The binder, an antibody Fv, covers a patch of the putative carboxymethylenebutenolidase from Synechocystis sp. where a helix rich in charged residues runs beside several loops. The surface mixes aromatic and aliphatic side chains with polar groups that can form hydrogen bonds.

Target sequence: MTVDIKTTLVTIPNQNLQIAGYLAEPVAVGQYPVVIVIQEIFGVNSHIRDVTERVAKEGYVAIAPAIYQRQAPGFEEGYTPEGIEAGRKLKDQTSSAEILSDLEATIAYAQTLPNVKPEEVGLIGFCFGGWIVYLGASLPTVKATASFYGAGIPHWAPGTAEPPITYTDKIQGTLYAFFGLEDTSIPMADTEQIEQALTKYQVNHKIFRYPGADHGFFCDQRASYNAEAAADAWQKVKQLFQTELK

Starting design: VH: QVQLVQSGAEVKKPGSSVKVSCKASGGTFSSYYINWVRQAPGQGLEWMGGIIPIFGNANYAQKFQGRVTITADKSTSTAYMELSSLRSEDTAVYYCARDKTDFWSGYSGMDVWGQGTTVTVSS VL: QSVLTQPPSASGTPGQRVTISCSGSSSNIGSDTVNWYQQLPGTAPKLLIYDNNQRPSGVPDRFSGSKSGTSASLAISGLQSEDEADYYCAAWDDSLSGVVFGGGIKLTVL

Structure prediction before any mutation:
Amino acid sequence: MTVDIKTTLVTIPNQNLQIAGYLAEPVAVGQYPVVIVIQEIFGVNSHIRDVTERVAKEGYVAIAPAIYQRQAPGFEEGYTPEGIEAGRKLKDQTSSAEILSDLEATIAYAQTLPNVKPEEVGLIGFCFGGWIVYLGASLPTVKATASFYGAGIPHWAPGTAEPPITYTDKIQGTLYAFFGLEDTSIPMADTEQIEQALTKYQVNHKIFRYPGADHGFFCDQRASYNAEAAADAWQKVKQLFQTELK
Amino acid sequence: QVQLVQSGAEVKKPGSSVKVSCKASGGTFSSYYINWVRQAPGQGLEWMGGIIPIFGNANYAQKFQGRVTITADKSTSTAYMELSSLRSEDTAVYYCARDKTDFWSGYSGMDVWGQGTTVTVSS
Amino acid sequence: QSVLTQPPSASGTPGQRVTISCSGSSSNIGSDTVNWYQQLPGTAPKLLIYDNNQRPSGVPDRFSGSKSGTSASLAISGLQSEDEADYYCAAWDDSLSGVVFGGGIKLTVL
């Protein structure tokens, strides 16, 4: 059962930085958990706005911060090769410390909203955002994390930072990770390393691997969309947030 | 090892179209940048455009914009290049080539090339 | 006219070192990595250098690449008769949103 929503462009303060944000929230009066929706390499584009709205329709305050605010304010691209290369360059210019700081600022901003339940924080993210939400799951306030096809979690970070897998011991909430079996940018061995790390540190978790699905299988605006995998993954996301965000 | 196998030679009349196929086998395809490069007789290499199959949108060199269409079929691991309104100066060898790294790592260089497809445009 | 500029030809004798230049702009070589291709007569191009100075497996270490500002160089040491070929530089160009090639340089081994 979905609810009526409204959407707003907001500004999320983080010290001297003003982070652009896309906010979607139920119209009905109430107290709702917050879910932070994290972009792919393309900025907060039409796909990320659609997901933010879709999360809000399930009874959450959903907010998508502009991860590239320092590098390229207002950056938004589609799925052309030039958009891909521009977004990939910005990804390589990010900082893990700044991403974590911006996630904390986004959580703090959301908790100033009158319709947000305190301490009920979820994350969802795709591709680069899947990488980011795995890292962000290490924040102690995060109760639920949905990481979609996060490339490089075991072995990549910008600059000289450690990859997100090294933060696994700090994850206190529940983490669901979603992968396509045809996704060659995320080898099976990477998904196994992630599962092993989550098991080692006793993180409550599930790993979903989808036959026939490729990188970006959740995005219905591009060639890799897989309707069956996307529908199943969405049911798992709804269950996760319903269970872990009260 | 990934291999790219292209369709056979074509002889075409001016004003017609040609569609060249490029099938990948033995390796990864869908997350890689697949380029089309042509070479007219005695001339240098000329980039025409490319596609990353999982995204489905192509980009094109300005010279070919409006005449070239690049597509991919992930289920058959095949890329296609169609050039319309052919002229005699379109006589060339047409190559497909895969970038060494996937989209996550960025453009690096074309390490796998098809054998080339000769297209001759004559009346 | 090629976006990247290469001299049309070069020559050397066996055992010599030859340097092949490639000149671009801030929108290509200045902001993106350079790759180099060798093309023997009647064959498809072959990648020699990627990411400015890296060699694919199977490329001898007598081939080396470098980049400075908006210019790049391919050096071939210990020149051999089989090195006689056409050589192309290439890079991504941010302003053209695509790949650009040099015009090619014909290397003759005397």

Numbering is sequential along each chain and follows no antibody scheme. Binder residues are labelled VH or VL, and all others belong to the target. Every structure and every change in binding described here is a computational prediction, with nothing observed experimentally.

## Mutant 1: VH 57

VH Asn57→Thr leaves predicted affinity about where it was. In CDR-H2, the asparagine rests against target Tyr79 and Thr80, while the shorter, branched threonine reaches only Thr80. VH Thr28 also loses contact with Thr184, and VH Phe55 loses its backbone hydrogen bond to Ala223. The model appears to tolerate these losses, and the starting design remains the current lead.

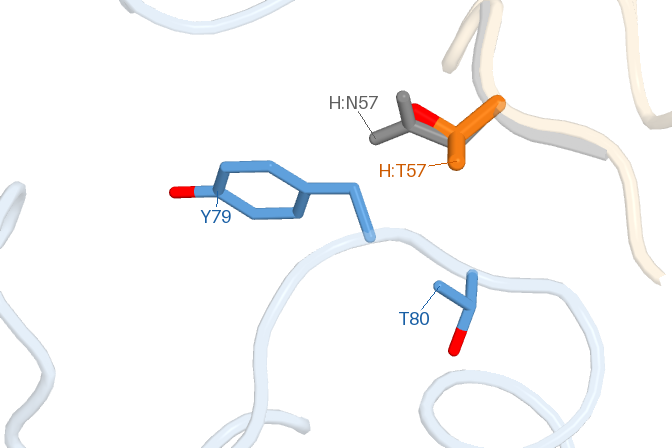
VH Asn57→Thr is shown with the old side chain in gray, the new one in orange, and target Tyr79 and Thr80 in blue. The close-ups each come from a single predicted structure, whose polar contacts are dashed; the description keeps to bonds found in a majority of the models.

## Mutant 2: VH 52 and 55, VL 97

With VH Ile52→Trp, VH Phe55→Val and VL Ser97→Arg, the design is far less likely to bind, by the model. In the current lead, VH Ile52 touches Ile84, VH Phe55 nestles among Phe42, Tyr79, Ile84 and Arg222, and VL Ser97 meets Glu82. The mutant cannot be placed reliably, so its contacts are unknown. Valine may underfill the space left by the ring, and the two larger residues may crowd the helix, but their effects cannot be separated.

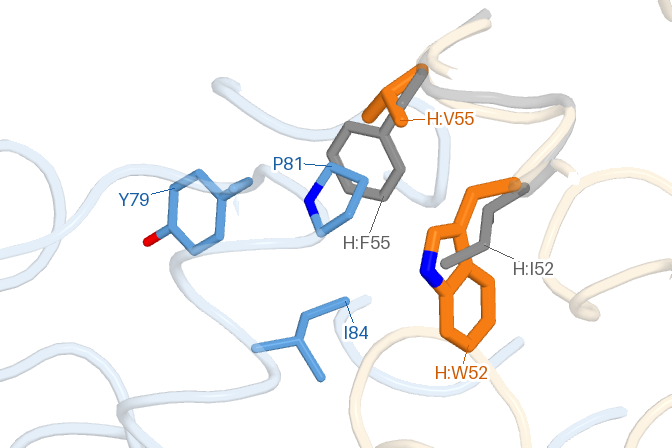
VH Phe55→Val and VH Ile52→Trp appear near target Tyr79, Pro81 and Ile84, with the old binder laid onto the new pose.

## Mutant 3: VL 99

VL Val99→Tyr raises predicted affinity, and this mutant becomes the current lead. Neither side chain at this CDR-L3 position holds a steady contact with the target. Elsewhere, VH Asn57 gains a hydrogen bond to the backbone of Tyr79 and VH Tyr107 gains one to the backbone of Pro81, while VH Lys74 leaves Ser224. The benefit seems indirect, perhaps because the larger ring supports the neighbouring VH loops.

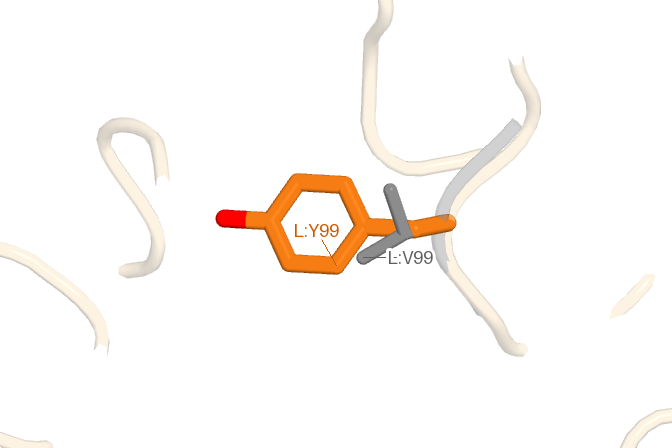
VL Val99→Tyr is shown with no target residue close enough to be drawn.

## Mutant 4: VH 54 and 55, VL 92

Combining VH Ile54→Asn, VH Phe55→Lys and VL Trp92→Arg makes predicted affinity fall steeply. In the current lead, VH Ile54 lies against Asp214, His215 and Ser224, VH Phe55 occupies its largely hydrophobic niche, and VL Trp92 covers Glu82 and Glu85. The model finds no trustworthy arrangement for the mutant. Although arginine might seem a good partner for the glutamates, replacing all three nonpolar surfaces with polar or charged groups probably sacrifices too much packing.

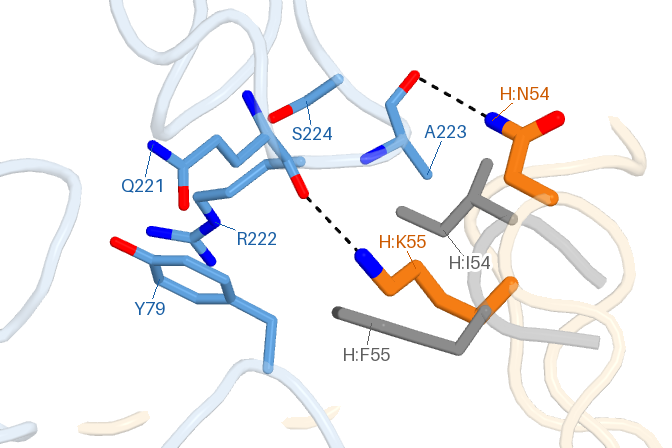
VH Phe55→Lys and VH Ile54→Asn appear with target Tyr79, Gln221, Arg222, Ala223 and Ser224, with the old binder superimposed on the new pose.

## Mutant 5: VH 27, 31 and 57

VH Gly27→Asp, Ser31→Asn and Asn57→Thr together make binding slightly more likely, by the model, and all three enter the current lead. In CDR-H1, VH Asn31 keeps the serine's hydrogen bond to Thr184 and adds one to Ser185, as a longer amide that both donates and accepts can do. VH Asp102 also bonds to Ser185, while VH Ile54 stops packing against Ser224.

VH 27 has no steady target contact in either form, and VH Thr57 keeps Thr80 but gives up Tyr79. The richer network around Ser185 is a plausible source of the gain, though no mutant isolates it.

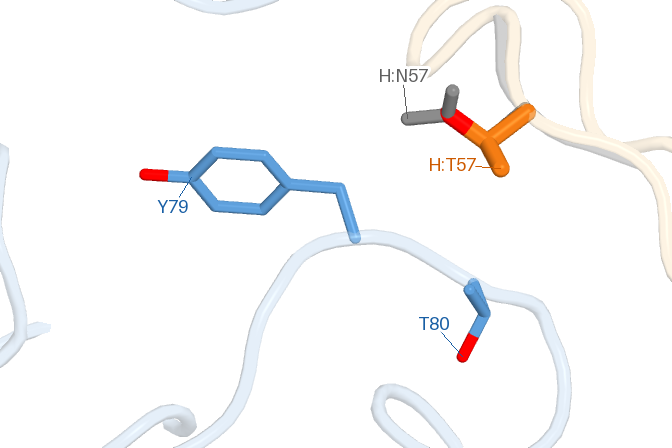
VH Asn57→Thr is shown beside target Tyr79 and Thr80.

## Mutant 6: VH 27, 100 and 105

After VH Asp27→Gly, Lys100→Arg and Ser105→Thr, predicted affinity is essentially unchanged. VH 27 and 100 have no lasting target contact before or after, and VH 105 only grazes Arg88 with either side chain. Elsewhere, VH Ile54 regains Ser224, VH Lys74 forms a salt bridge with Asp214, and VH Phe103 meets Ile41. These additions bring no clear benefit, and the current lead stays.

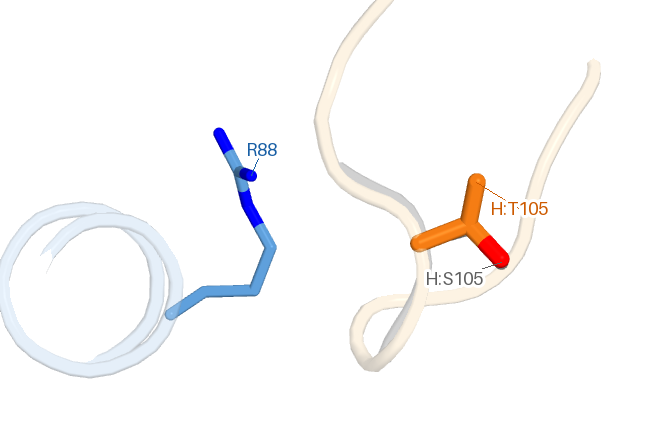
VH Ser105→Thr is shown next to target Arg88.

## Mutant 7: VH 27 and 104

The mutant carrying VH Asp27→Gly and Trp104→Phe is about as likely to bind as the current lead, by the model, and is not kept. From CDR-H3, the tryptophan reaches a pocket lined by Lys91, Cys127, Phe128, Ala151 and Trp156, and its backbone hydrogen-bonds to Lys91. Phenylalanine loses Phe128 and Trp156 but preserves the rest, suggesting that a single aromatic ring is enough. VH 27 still has no steady partner.

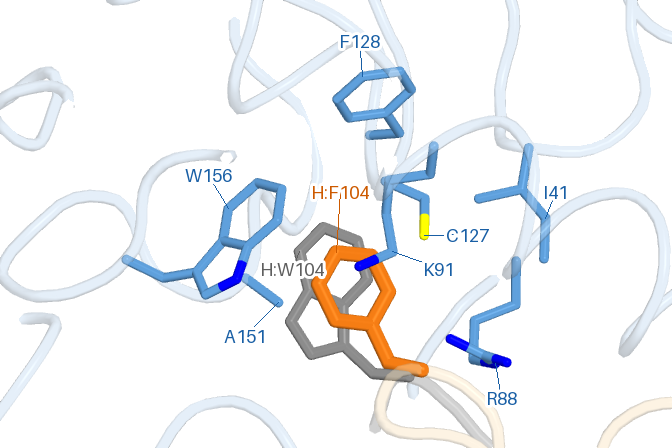
VH Trp104→Phe is shown among target Ile41, Arg88, Lys91, Cys127, Phe128, Ala151 and Trp156.

## Mutant 8: VH 27, 103 and 104

VH Asp27→Gly, Phe103→Trp and Trp104→Tyr leave predicted affinity level, so the current lead stands. VH Trp103 keeps the phenylalanine's contacts with Ile84 and His215, loses Cys127, and bonds to Arg88 through its own backbone. VH Tyr104 touches Lys91, Cys127 and Ala151, without the former hydrogen bond to Lys91. CDR-H1 also loses hydrogen bonds to Asp214 and Ser185. Retaining two aromatic side chains may preserve enough packing to absorb the rearrangement.

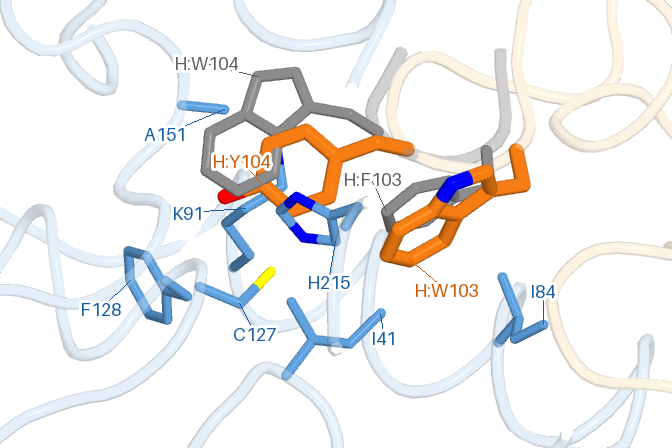
VH Trp104→Tyr and VH Phe103→Trp are shown with target Ile41, Ile84, Lys91, Cys127, Phe128, Ala151 and His215.

## Mutant 9: VH 28 and 104

With VH Thr28→Ser and Trp104→Val, predicted affinity falls. Valine touches Ala151, Gly152 and Trp156 and makes a backbone hydrogen bond to Trp156, but it misses Lys91, Cys127 and Phe128. VH Ser28 brushes Glu182 and Thr184, where the threonine has no steady contact. Nearby, VH Ser30 gains hydrogen bonds to those residues as VH Asn31 loses its bond to Thr184. Valine is probably too small to span the pocket, although the serine may share the blame.

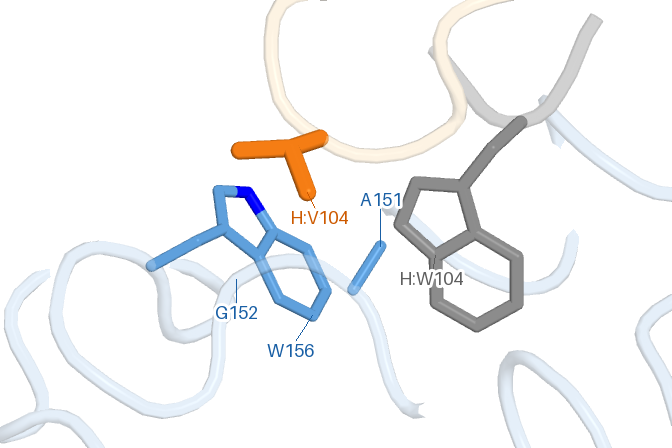
VH Trp104→Val appears with target Ala151, Gly152 and Trp156, with the old binder overlaid on the new pose.

## Mutant 10: VH 27, 28 and 104

VH Asp27→Gly, Thr28→Arg and Trp104→Tyr make no appreciable difference to predicted affinity and are not adopted. VH Arg28 gains a contact with Thr184. VH Tyr104 retains Lys91, Cys127, Ala151 and the backbone hydrogen bond, trading Phe128 and Trp156 for Ile41, which VH Phe103 now touches too. The pocket again seems to accept a different ring.

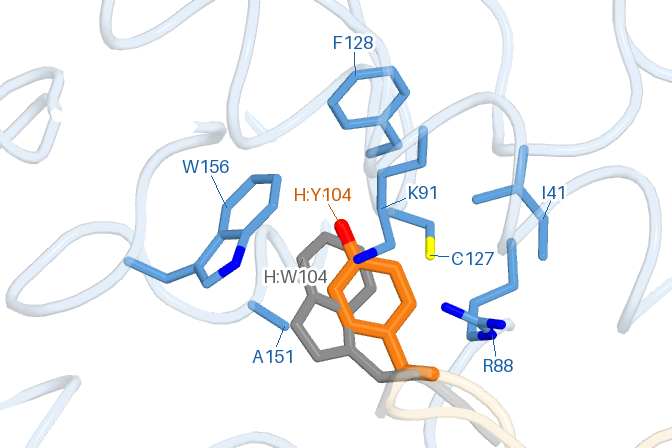
VH Trp104→Tyr is shown with target Ile41, Arg88, Lys91, Cys127, Phe128, Ala151 and Trp156.

## Mutant 11: VH 27 and 104

With only VH Asp27→Gly and Trp104→Tyr, predicted affinity rises slightly, and the pair joins the current lead. The tyrosine exchanges Trp156 for Ile41 while keeping Lys91, Cys127, Phe128, Ala151 and the backbone hydrogen bond. VH 27 returns to glycine, still without a steady contact. Mutant 10 differs only by its VH Arg28 and lacks the Phe128 contact, so the small gain may depend on exactly how the ring settles.

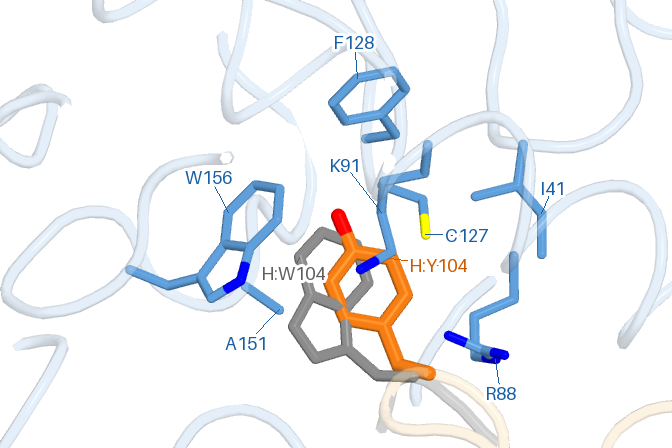
VH Trp104→Tyr is drawn among target Ile41, Arg88, Lys91, Cys127, Phe128, Ala151 and Trp156.

## Mutant 12: VH 58 and 107

VH Ala58→Trp and Tyr107→His make the design much less likely to bind, by the model. VH 58 only skims Pro81 in either form. VH Tyr107 lies against Pro81 and Glu85 and hydrogen-bonds to the Pro81 backbone, whereas the shorter histidine touches and bonds to Glu85 alone. VH Tyr33 likewise leaves Pro81 for a bond to Glu85, and the bonds from VH Asn31 to Ser185 and VH Phe55 to Ala223 disappear. A looser hold on Pro81 could explain the drop, as could strain from the bulky tryptophan.

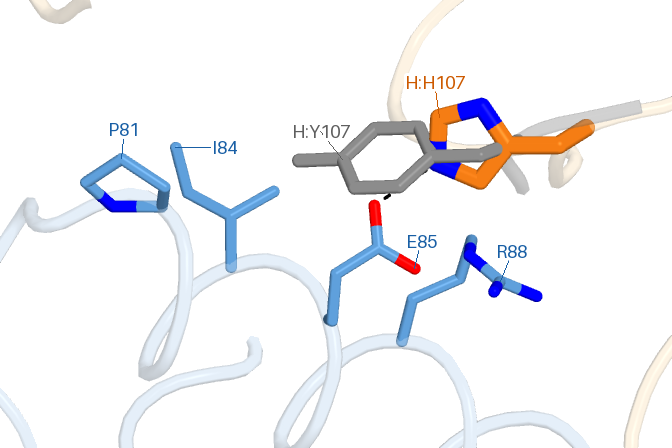
VH Tyr107→His is shown with target Pro81, Ile84, Glu85 and Arg88.

## Mutant 13: VH 30 and 104

Under VH Ser30→Asn and Tyr104→Trp, predicted affinity holds steady, and the current lead is retained. Either residue at VH 30 hydrogen-bonds to Asp214. The tryptophan recovers Trp156 and releases Ile41, reinforcing the impression that any preference between these rings is small.

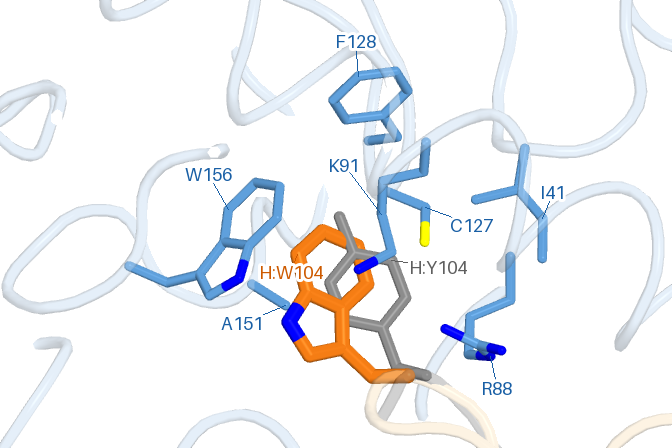
VH Tyr104→Trp is shown among target Ile41, Arg88, Lys91, Cys127, Phe128, Ala151 and Trp156.

## Mutant 14: VH 100 and 105

VH Lys100→Arg and Ser105→Thr lower predicted affinity. VH 100 still has no steady target contact, and VH Thr105 grazes Asp92 as well as the Arg88 that the serine brushes. VH Thr57 swaps its contact with Thr80 for a hydrogen bond to the Tyr79 backbone. These shifts do not explain the fall, and the same pair is tolerated in Mutant 6, which has tryptophan at VH 104.

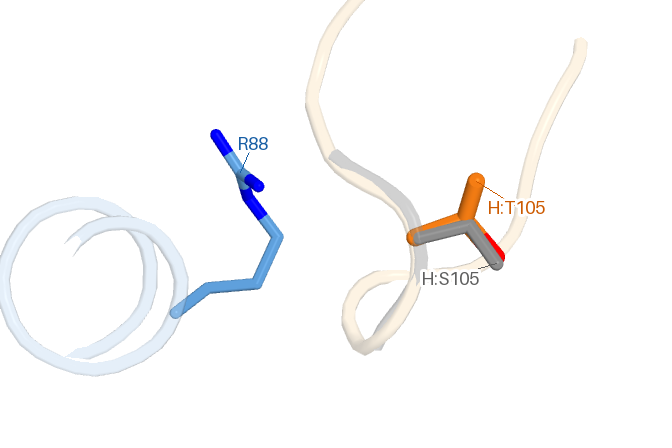
VH Ser105→Thr is drawn beside target Arg88.

## The resulting design

Mutant 11 is the best overall and is far more likely to bind than the starting design, by the model. It carries VH Ser31→Asn, VH Asn57→Thr, VH Trp104→Tyr and VL Val99→Tyr.

Final design: VH: QVQLVQSGAEVKKPGSSVKVSCKASGGTFSNYYINWVRQAPGQGLEWMGGIIPIFGTANYAQKFQGRVTITADKSTSTAYMELSSLRSEDTAVYYCARDKTDFYSGYSGMDVWGQGTTVTVSS VL: QSVLTQPPSASGTPGQRVTISCSGSSSNIGSDTVNWYQQLPGTAPKLLIYDNNQRPSGVPDRFSGSKSGTSASLAISGLQSEDEADYYCAAWDDSLSGYVFGGGIKLTVL

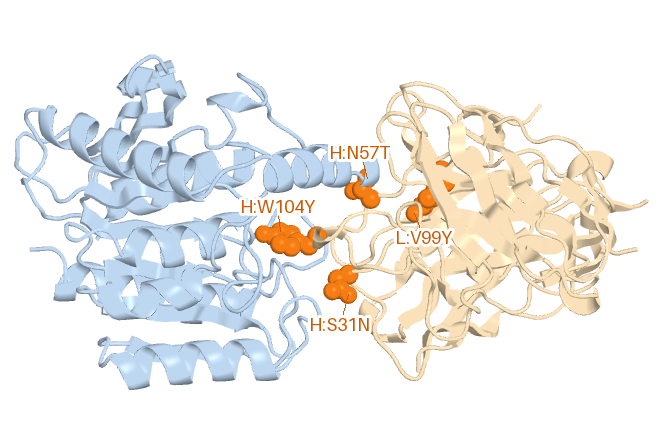
The whole final complex shows the target in pale blue and the binder in pale orange, with side chains that differ from the start as orange spheres.

The predictions favor a hydrophobic, aromatic core. VH Ile52, Ile54 and Phe55 cover the surface around Tyr79, Ile84 and His215, and rings at VH 103 and 104 extend it toward Ile41 and Cys127. Tyrosine, tryptophan and phenylalanine all serve at VH 104, with at most a slight edge for tyrosine. Along the helix, the favored design keeps VH Tyr107 on Pro81, VL Trp92 over Glu82 and Glu85, and VL Asp32 and Asp94 paired with Lys89.

At the rim, the predictions favor small hydrogen-bonding residues at VH 30 and 31, facing Asp214, Thr184 and Ser185. They also favor tyrosine at VL 99, the only gain traced to a single mutation, despite its lack of steady target contact. They argue against shrinking VH 55 or 104 to valine, putting polar or charged residues in place of the nonpolar contacts, pairing VH Trp58 with VH His107, and adding VH Arg100 with VH Thr105 to the final design. Each of these warnings rests on mutations made in combination.